Mutating a minibinder against a Bacteroidota GNAT family acetyltransferase

Target acetyltransferase: MEFKIINKETGEDKEFTNDAIASFLEIHLGRFGDKKEDILKCLDYVFKKCGNITLGIENSQIIGAVVVNETGMDGYIPENILVYIAVHENQRGKGMGGKLMKKAIDNANGSISLHVEPDNPAKKLYERLGFTNKYLEMRLQR

Starting binder, 68 residues: GSAAAANEEEDEMLEEMQEMQRTFRRRFRENGGDLNAPEVQQQLQMMMAFLREMLEHIERQNRDAANQ

Co-folded model of the target and the binder:
């Protein structure tokens, strides 16, 4: 499986267009999806504002997709929100979801906005919403 | 085997993430695109917590495979 990263800097991919990506997401999200028109608006946000699309490609076909939208916020709201993830139905049971997720997160971590540090604003957000530091400690102990 | 069980667990986690993402998108639209709306914020926190659990699971599986 090959990975392709699409963002504002690359522009819309000429082979794997927003239409192709939206069609993939509509089909393979099934009951967890949206209308294609709404998916297209979300993809367009990547190029008009900020975000990225991570594609898993095999034999020149999309077999997985993750869409991340940047919020333009800091401190209390995640700077990046993972709004779609889908894997081709014929890749189920093969661990492809995990590989795709890891690639998308690693790419987003290269954009400083998704990296969560112990003294990060996300910790303060959890405390304001009534969550305790115990959750963050469990994650840091890995 | 252990690899088959890990793949099945990852598929189940993927579906749960997809449901949480759908709920987020619905609540976001229902609240006029306001990330500060309480229902949207609550969903964001649940998604972020689950994403971190998925990352830990994936990283553990990768370490175990590398040590084989």
């Amino acid at each position: 499986m090959e990975f392709k990263i699409i963002n504002k800097e690359t522009g819309e991919d000429k082979e794997f267009t927003n239409d192709a990506i939206a069609s993939f997401l509509e089909i393979h999200l099934g009951r967890f999806g949206d209308k294609k028109e709404d998916i297209l608006k979300c993809l367009d946000y990547v190029f008009k504002k900020c975000g990225n699309i991570t594609l898993g490609i095999e034999n020149s076909q999309i077999i997985g997709a993750v869409v991340v939208n940047e919020t333009g916020m800091d401190g209390y709201i995640p700077e990046n929100i993972l709004v779609y993830i889908a894997v081709h139905e014929n890749q189920r049971g093969k661990g492809m979801g995990g590989k795709l997720m890891k690639k998308a997160i690693d790419n987003a971590n290269g954009s400083i906005s998704l990296h969560v540090e112990p003294d990060n604003p996300a910790k303060k957000l959890y405390e304001r919403l009534g969550f305790t530091n115990k959750y963050l400690e469990m994650r840091l102990q890995r | 085997g252990s690899a088959a069980a890990a793949n099945e667990e990852e598929d189940e986690m993927l579906e749960e993430m997809q449901e949480m993402q759908r709920t987020f998108r619905r609540r976001f639209r229902e609240n006029g695109g306001d990330l500060n709306a309480p229902e949207v914020q609550q969903q964001l926190q649940m998604m972020m917590a689950f994403l971190r659990e998925m990352l830990e699971h994936i990283e553990r599986q990768n370490r175990d495979a590398a040590n084989q």

The binder has two helices. Helix 1 lies along the target strand from Ile81 to Val87 and reaches the loops carrying Phe32, Asp34 and Arg92. Helix 2 covers a target helix bearing Gly98, Met101 and Ile105.

Each step mutates the binder and is compared with the baseline, the best design so far. Contact partners are always target residues. All structures and outcomes are computed, not measured in an assay.

Step 1. What happens on mutating Gln41 to Asn, where helix 2 grazes the target's Ile77? Prediction: The effect is positive, and Asn41 joins the baseline. It rests against Tyr76 and hydrogen bonds to it. The pose also shifts, bringing binder Leu35 onto Ile81 and taking binder Gln45 off Tyr126, so the gain may reflect the overall fit as much as the new bond.

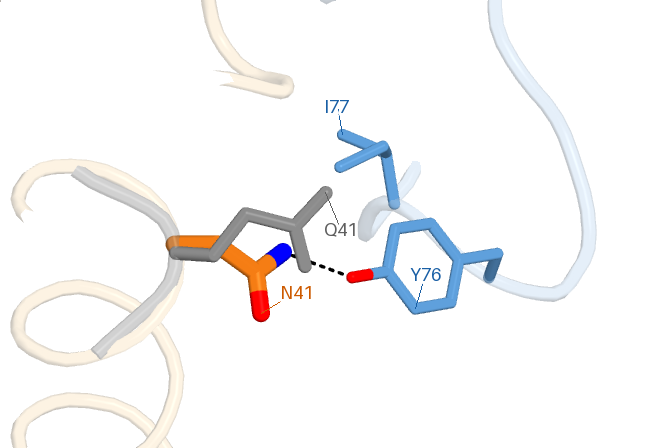
Gln41 to Asn near Tyr76 and Ile77, with the old binder overlaid on the new pose, the old side chain gray, the new one orange and target residues blue. Throughout, dashed lines are the polar contacts of just the one model drawn; some don't hold up in repeat predictions, and the text doesn't count them.

Step 2. In helix 2, Met48 lies against Pro78 and Leu114, while Asn62 just reaches Lys102. What do Met48 to Gln and Asn62 to Glu do together? Prediction: Modelled binding is improved, and both are kept. In a shifted pose, Gln48 retains both partners and Glu62 forms a salt bridge with Lys102. Neither mutation can be credited alone.

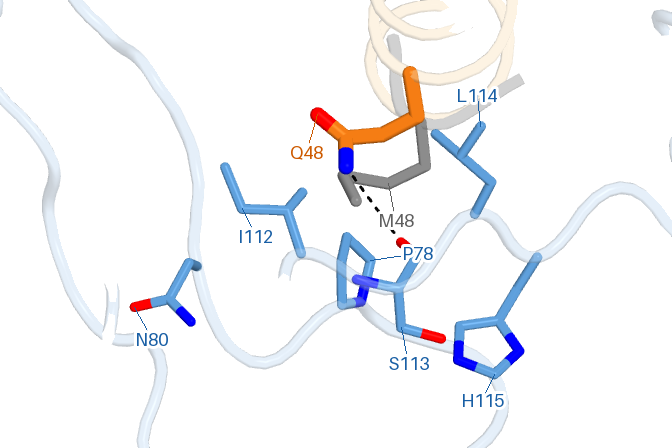
Met48 to Gln, with target Pro78, Ser113 and Leu114.

Step 3. Does reversing the charge in that salt bridge, Glu62 to Lys, matter? Prediction: Computed binding is unchanged, and Glu62 stays. Lys62 puts a positive charge beside the target's Lys102 at no evident cost, suggesting that the bridge contributes little.

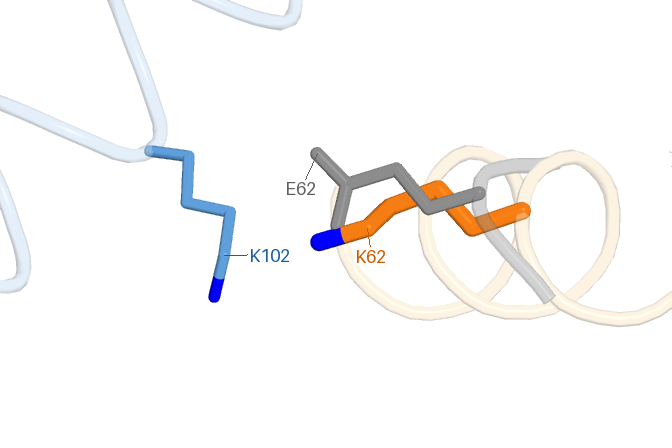
Glu62 to Lys beside target Lys102.

Step 4. Met17 in helix 1 only brushes Ile85 and Met101. How does Met17 to Phe fare? Prediction: The effect is positive, so Phe17 is carried forward. Its ring sits against Leu82, Ile85 and Met101, probably filling this hydrophobic patch better than the slender, flexible methionine.

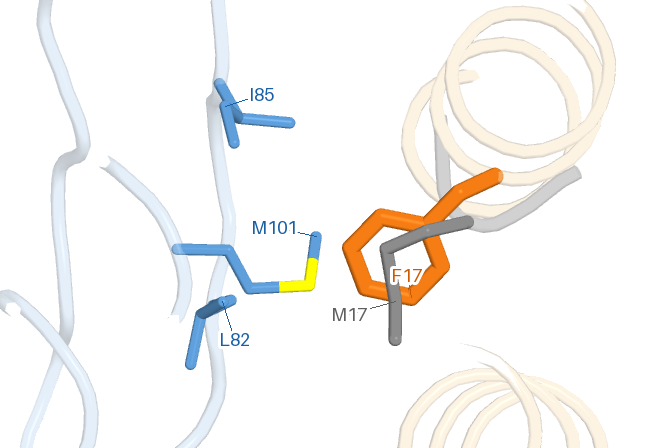
Met17 to Phe among target Leu82, Ile85 and Met101.

Step 5. Glu15 in helix 1 touches Phe32 and pairs with Arg92, and Leu55 in helix 2 rests on Ile105. What follows from Glu15 to Val with Leu55 to Glu? Prediction: Expected binding is reduced, and the baseline stands. Both nonpolar contacts survive and Glu55 hydrogen bonds to Ser113, but the Arg92 salt bridge is gone. That loss, or a charge beside hydrophobic Ile105, could be responsible.

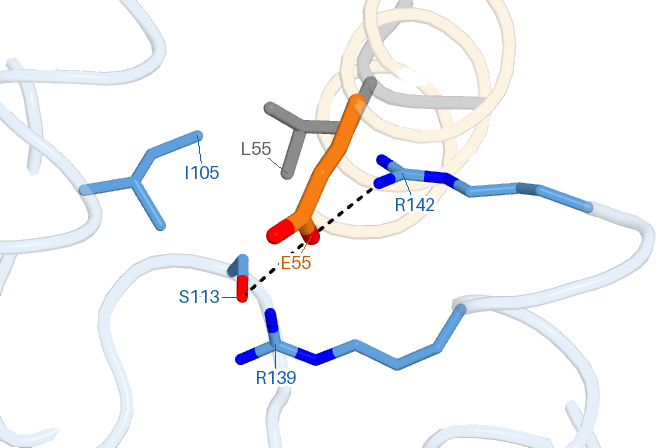
Leu55 to Glu, with target Ile105 and Ser113.

Step 6. What about Arg63 to Leu, at a helix 2 position with no lasting target contact? Prediction: The effect is neutral, and Arg63 remains. Leucine finds no steady partner either, as expected outside the interface.

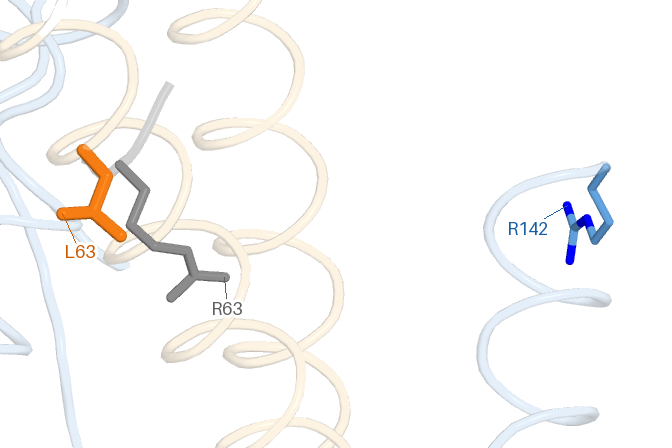
Arg63 to Leu, with target Arg142.

Step 7. Arg25 in helix 1 hydrogen bonds to the backbones of Phe32 and Val83, pairs with Asp34 and leans on Tyr84. Glu56 in helix 2 has no regular partner. What comes of Arg25 to Val plus Glu56 to Tyr? Prediction: The effect is strongly negative, and neither is kept. The binder can no longer be placed reliably, so its contacts are unknown. Losing arginine's polar network is the likeliest cause, though the mutations are not tested separately.

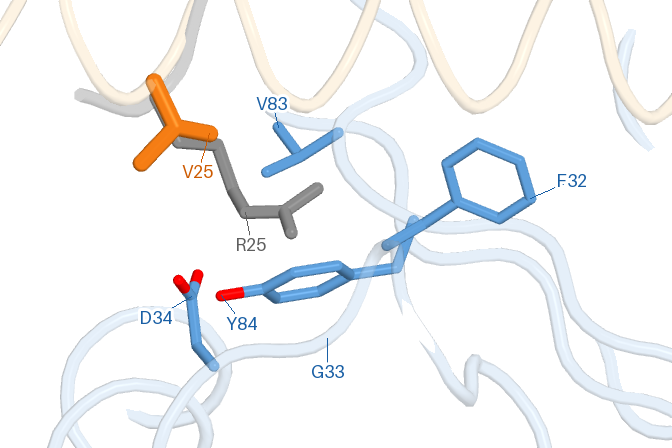
Arg25 to Val, with target Phe32, Asp34, Val83 and Tyr84.

Step 8. Arg22 in helix 1 touches Phe32 and hydrogen bonds to the Arg31 backbone, while Arg52 in helix 2 skims Leu114. How do Arg22 to Ile and Arg52 to Tyr fare? Prediction: Modelled binding is greatly reduced, and both are dropped. Ile22 keeps Phe32 but loses the hydrogen bond, and Tyr52 meets Tyr126. Binder Glu19 gains a salt bridge to Arg31, but binder Gln18 and Gln21 lose some packing. Either mutation might be unsettling helix 1.

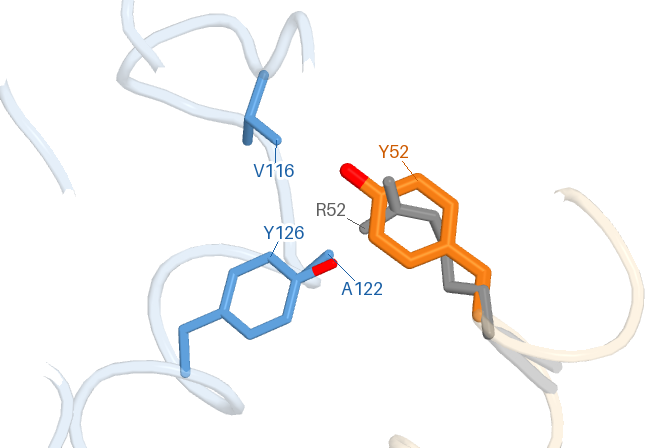
Arg52 to Tyr near target Val116, Ala122 and Tyr126, with the old binder overlaid on the new pose.

Step 9. Arg29 in helix 1 forms a salt bridge with Asp34. What if Arg29 to His accompanies Arg52 to Leu, at the edge of the target's Leu114? Prediction: Computed binding is unchanged, as is the baseline. His29 loses the bridge, while Leu52 settles on Tyr126. The changes may both be minor, or they may cancel.

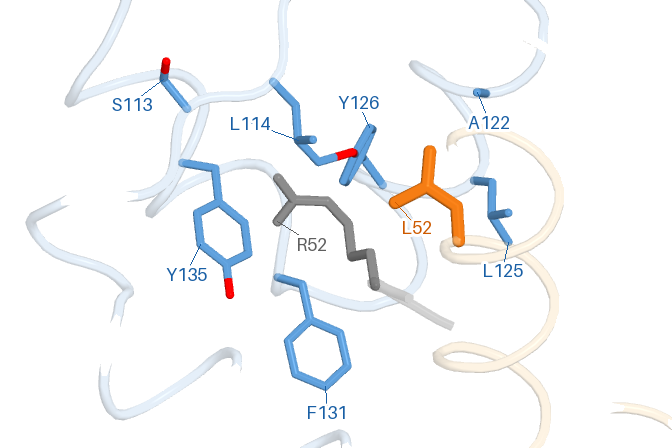
Arg52 to Leu, with target Leu114, Tyr126 and Phe131.

Step 10. Gln18 in helix 1 contacts Leu29 and Phe32 and hydrogen bonds to the Ile85 backbone. Ile58 in helix 2 covers Gly98. What results from Gln18 to Val with Ile58 to Asn? Prediction: The effect is negative, and the pair is set aside. Val18 touches Phe32 and Ile85 without the hydrogen bond, Asn58 stays on Gly98, and binder Phe17 loses Met101. Both the missing bond and poorer hydrophobic packing are plausible causes.

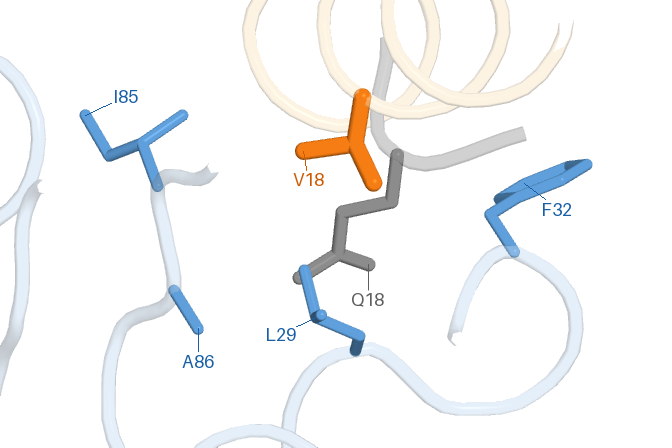
Gln18 to Val, with target Leu29, Phe32 and Ile85.

Step 11. Leu51 in helix 2 sits on Met101 and Ile105. What does Leu51 to Met do? Prediction: It leaves expected binding unchanged, so Leu51 stays. Methionine keeps both partners and adds Leu82, apparently serving as an equivalent hydrophobic filler.

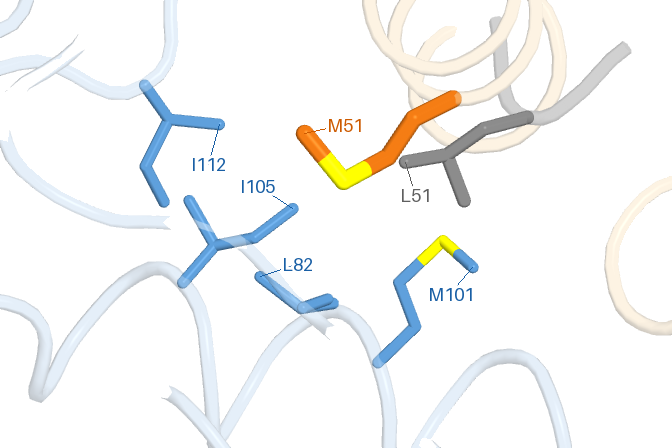
Leu51 to Met among target Leu82, Met101 and Ile105.

Step 12. How does Gln18 to Ile fare alone, replacing the side chain bonded to the target's Ile85 backbone? Prediction: Modelled binding is reduced, and Gln18 is retained. Ile18 contacts Phe32 and Ile85, but its side chain cannot hydrogen bond. Binder Glu15 and Arg22 also lose their polar links to Arg92 and Arg31, respectively, so glutamine may help position the helix.

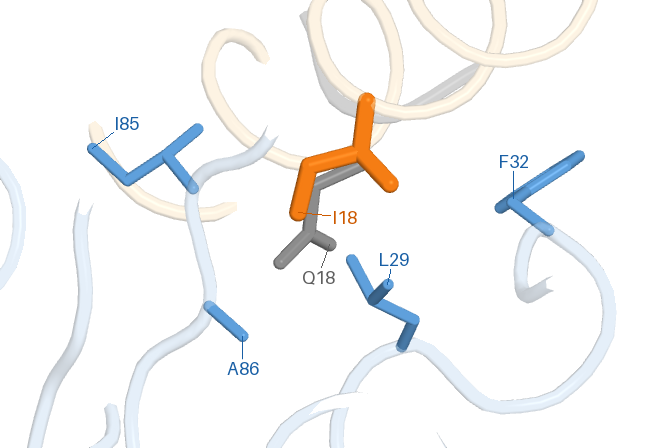
Gln18 to Ile, with target Leu29, Phe32 and Ile85.

Step 13. Phe24 in helix 1 lies against Ile81. What is the effect of Phe24 to Leu? Prediction: It is negative, and the baseline keeps Phe24. Leucine hardly reaches Ile81, which suggests that the ring's size matters here.

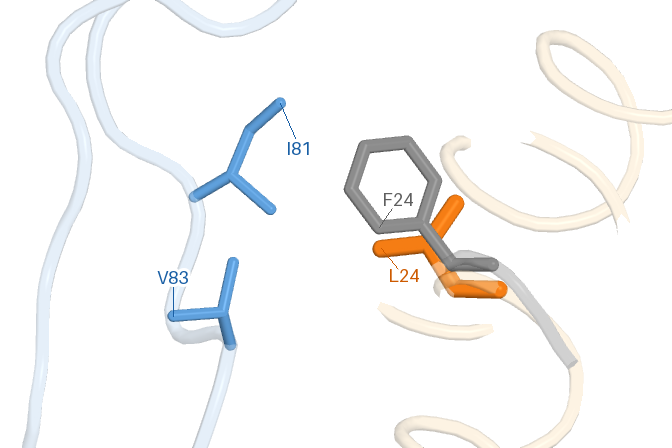
Phe24 to Leu beside target Ile81 and Val83.

Step 14. Binder Phe17 contacts Leu82, Ile85 and Met101, and binder Leu51 contacts Met101 and Ile105. What if the ring changes helices, through Phe17 to Met and Leu51 to Phe? Prediction: Computed binding is reduced, and neither is adopted. Met17 holds only Met101, while Phe51 touches Leu82 and Met101. Given step 4, a ring at 51 seems not to make up for the one removed at 17.

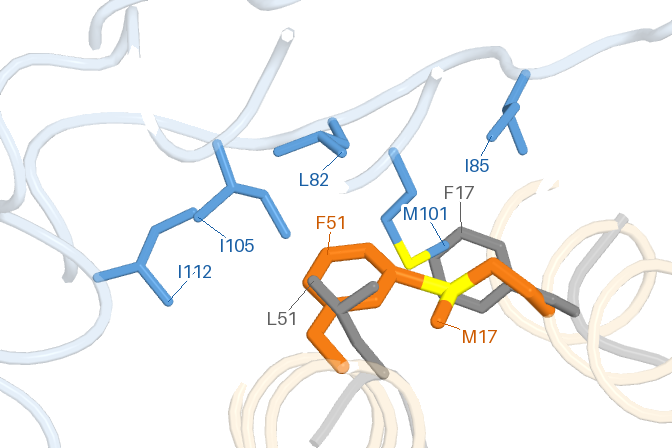
Phe17 to Met and Leu51 to Phe, with target Leu82, Ile85, Met101 and Ile105.

Step 15. Glu10 in helix 1 grazes Gly95 and Gly98, and Arg52 in helix 2 grazes Leu114. What do Glu10 to Phe and Arg52 to Val bring? Prediction: Expected binding is improved, and both enter the baseline. Phe10 lies over Gly97 and Gly98, where the lack of side chains can let a ring approach the backbone. Val52 nestles against Leu114, Leu129 and Phe131. Either new nonpolar contact, or both, could explain the gain.

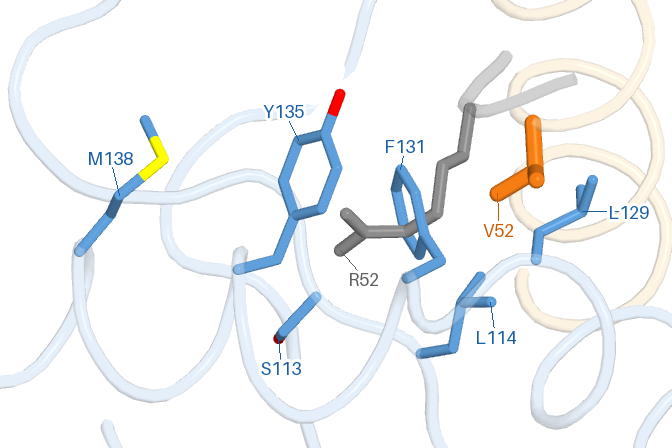
Arg52 to Val, with target Leu114, Leu129 and Phe131.

Step 16. Gln21 in helix 1 hydrogen bonds to the Leu82 backbone and touches Val83 and Tyr84, while Gln45 in helix 2 brushes His115. What follows from Gln21 to Ala with Gln45 to Arg? Prediction: A large negative effect rules out the pair. No dependable pose emerges. Alanine cannot supply glutamine's bond to the strand, a likely cause, although Arg45 may contribute.

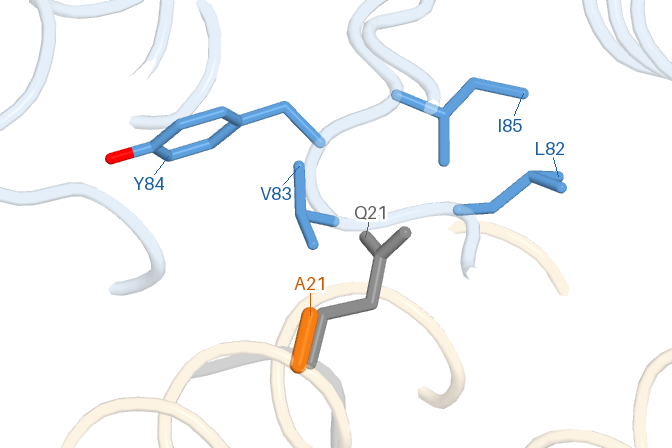
Gln21 to Ala by target Leu82 to Ile85, with the variant overlaid on the earlier pose.

Step 17. What about Gln21 to Ile alone, at that same contact with the target strand? Prediction: Modelled binding is sharply reduced, so Gln21 stays. Ile21 touches Leu82 and Val83 without the hydrogen bond, and binder Phe17 and Gln18 lose Ile85 and Leu29, respectively. Hydrophobic bulk appears to be no substitute for the amide.

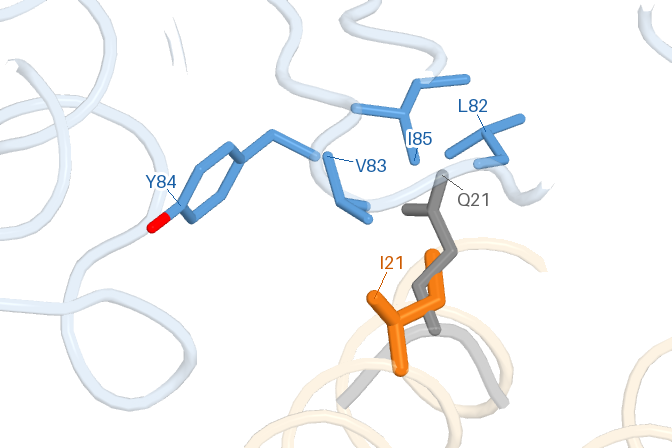
Gln21 to Ile, with target Leu82, Val83 and Tyr84.

Step 18. Binder Gln18 bonds to the Ile85 backbone, and binder Val52 meets Leu114, Leu129 and Phe131. How do Gln18 to Ile and Val52 to Phe combine? Prediction: The effect is negative, and the baseline holds. Ile18 again lacks the hydrogen bond, while Phe52 keeps Leu114 but trades the other partners for Ser113 and Tyr135. Step 12 suggests that Ile18 could account for the decline, leaving the role of Phe52 uncertain.

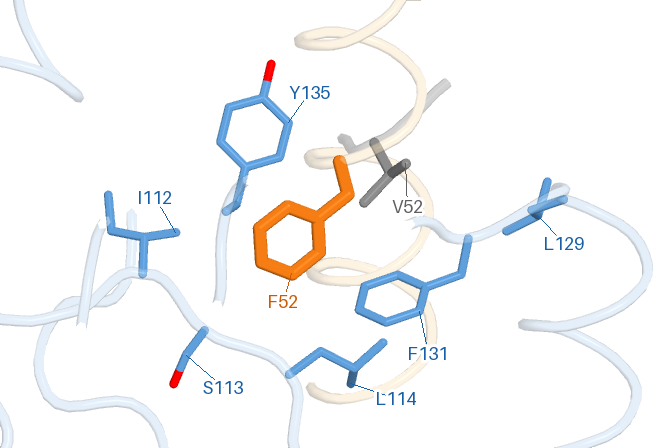
Val52 to Phe, with target Ser113, Leu114, Leu129, Phe131 and Tyr135.

The best design overall is that of step 15, with predicted binding greatly improved over the start and a confidently modelled interface. It carries Phe10, Phe17, Asn41, Gln48, Val52 and Glu62.

Final binder: GSAAAANEEFDEMLEEFQEMQRTFRRRFRENGGDLNAPEVNQQLQMMQAFLVEMLEHIERQERDAANQ

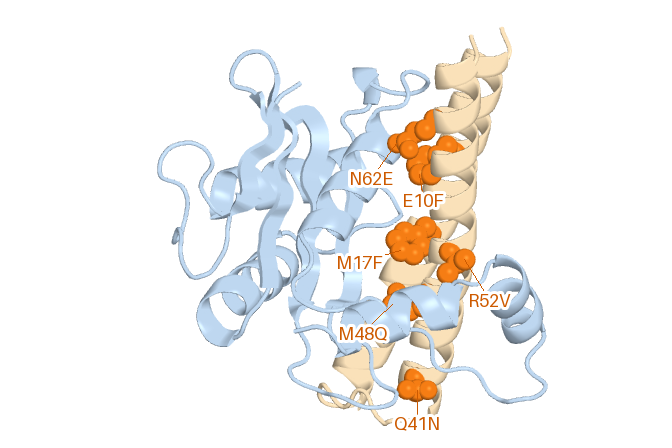
The final complex, with the target pale blue, the binder pale orange and side chains that differ from the start as orange spheres.

What does this target want from a binder? The predictions favor polar side chains on helix 1 that bond to the target strand's backbone: Gln18, Gln21 and, on the evidence of a paired mutation, Arg25, which also pairs with the target's Asp34. Beside them, they favor aromatic rings at binder positions 17 and 24. Phe10 over the target's glycines and Val52 in its hydrophobic patch are favored as a pair, as are Gln48 and Glu62. Asn41 helps when introduced, though its Tyr76 contact does not persist in the final model.

Binder position 51 accepts leucine or methionine, and positions 62 and 63 tolerate the changes tried. The predictions argue against shrinking the rings at 17 and 24 and, above all, against replacing the backbone-bonding side chains with nonpolar ones. Less certainly, they also disfavor polar residues in place of the binder's Leu55 and Ile58.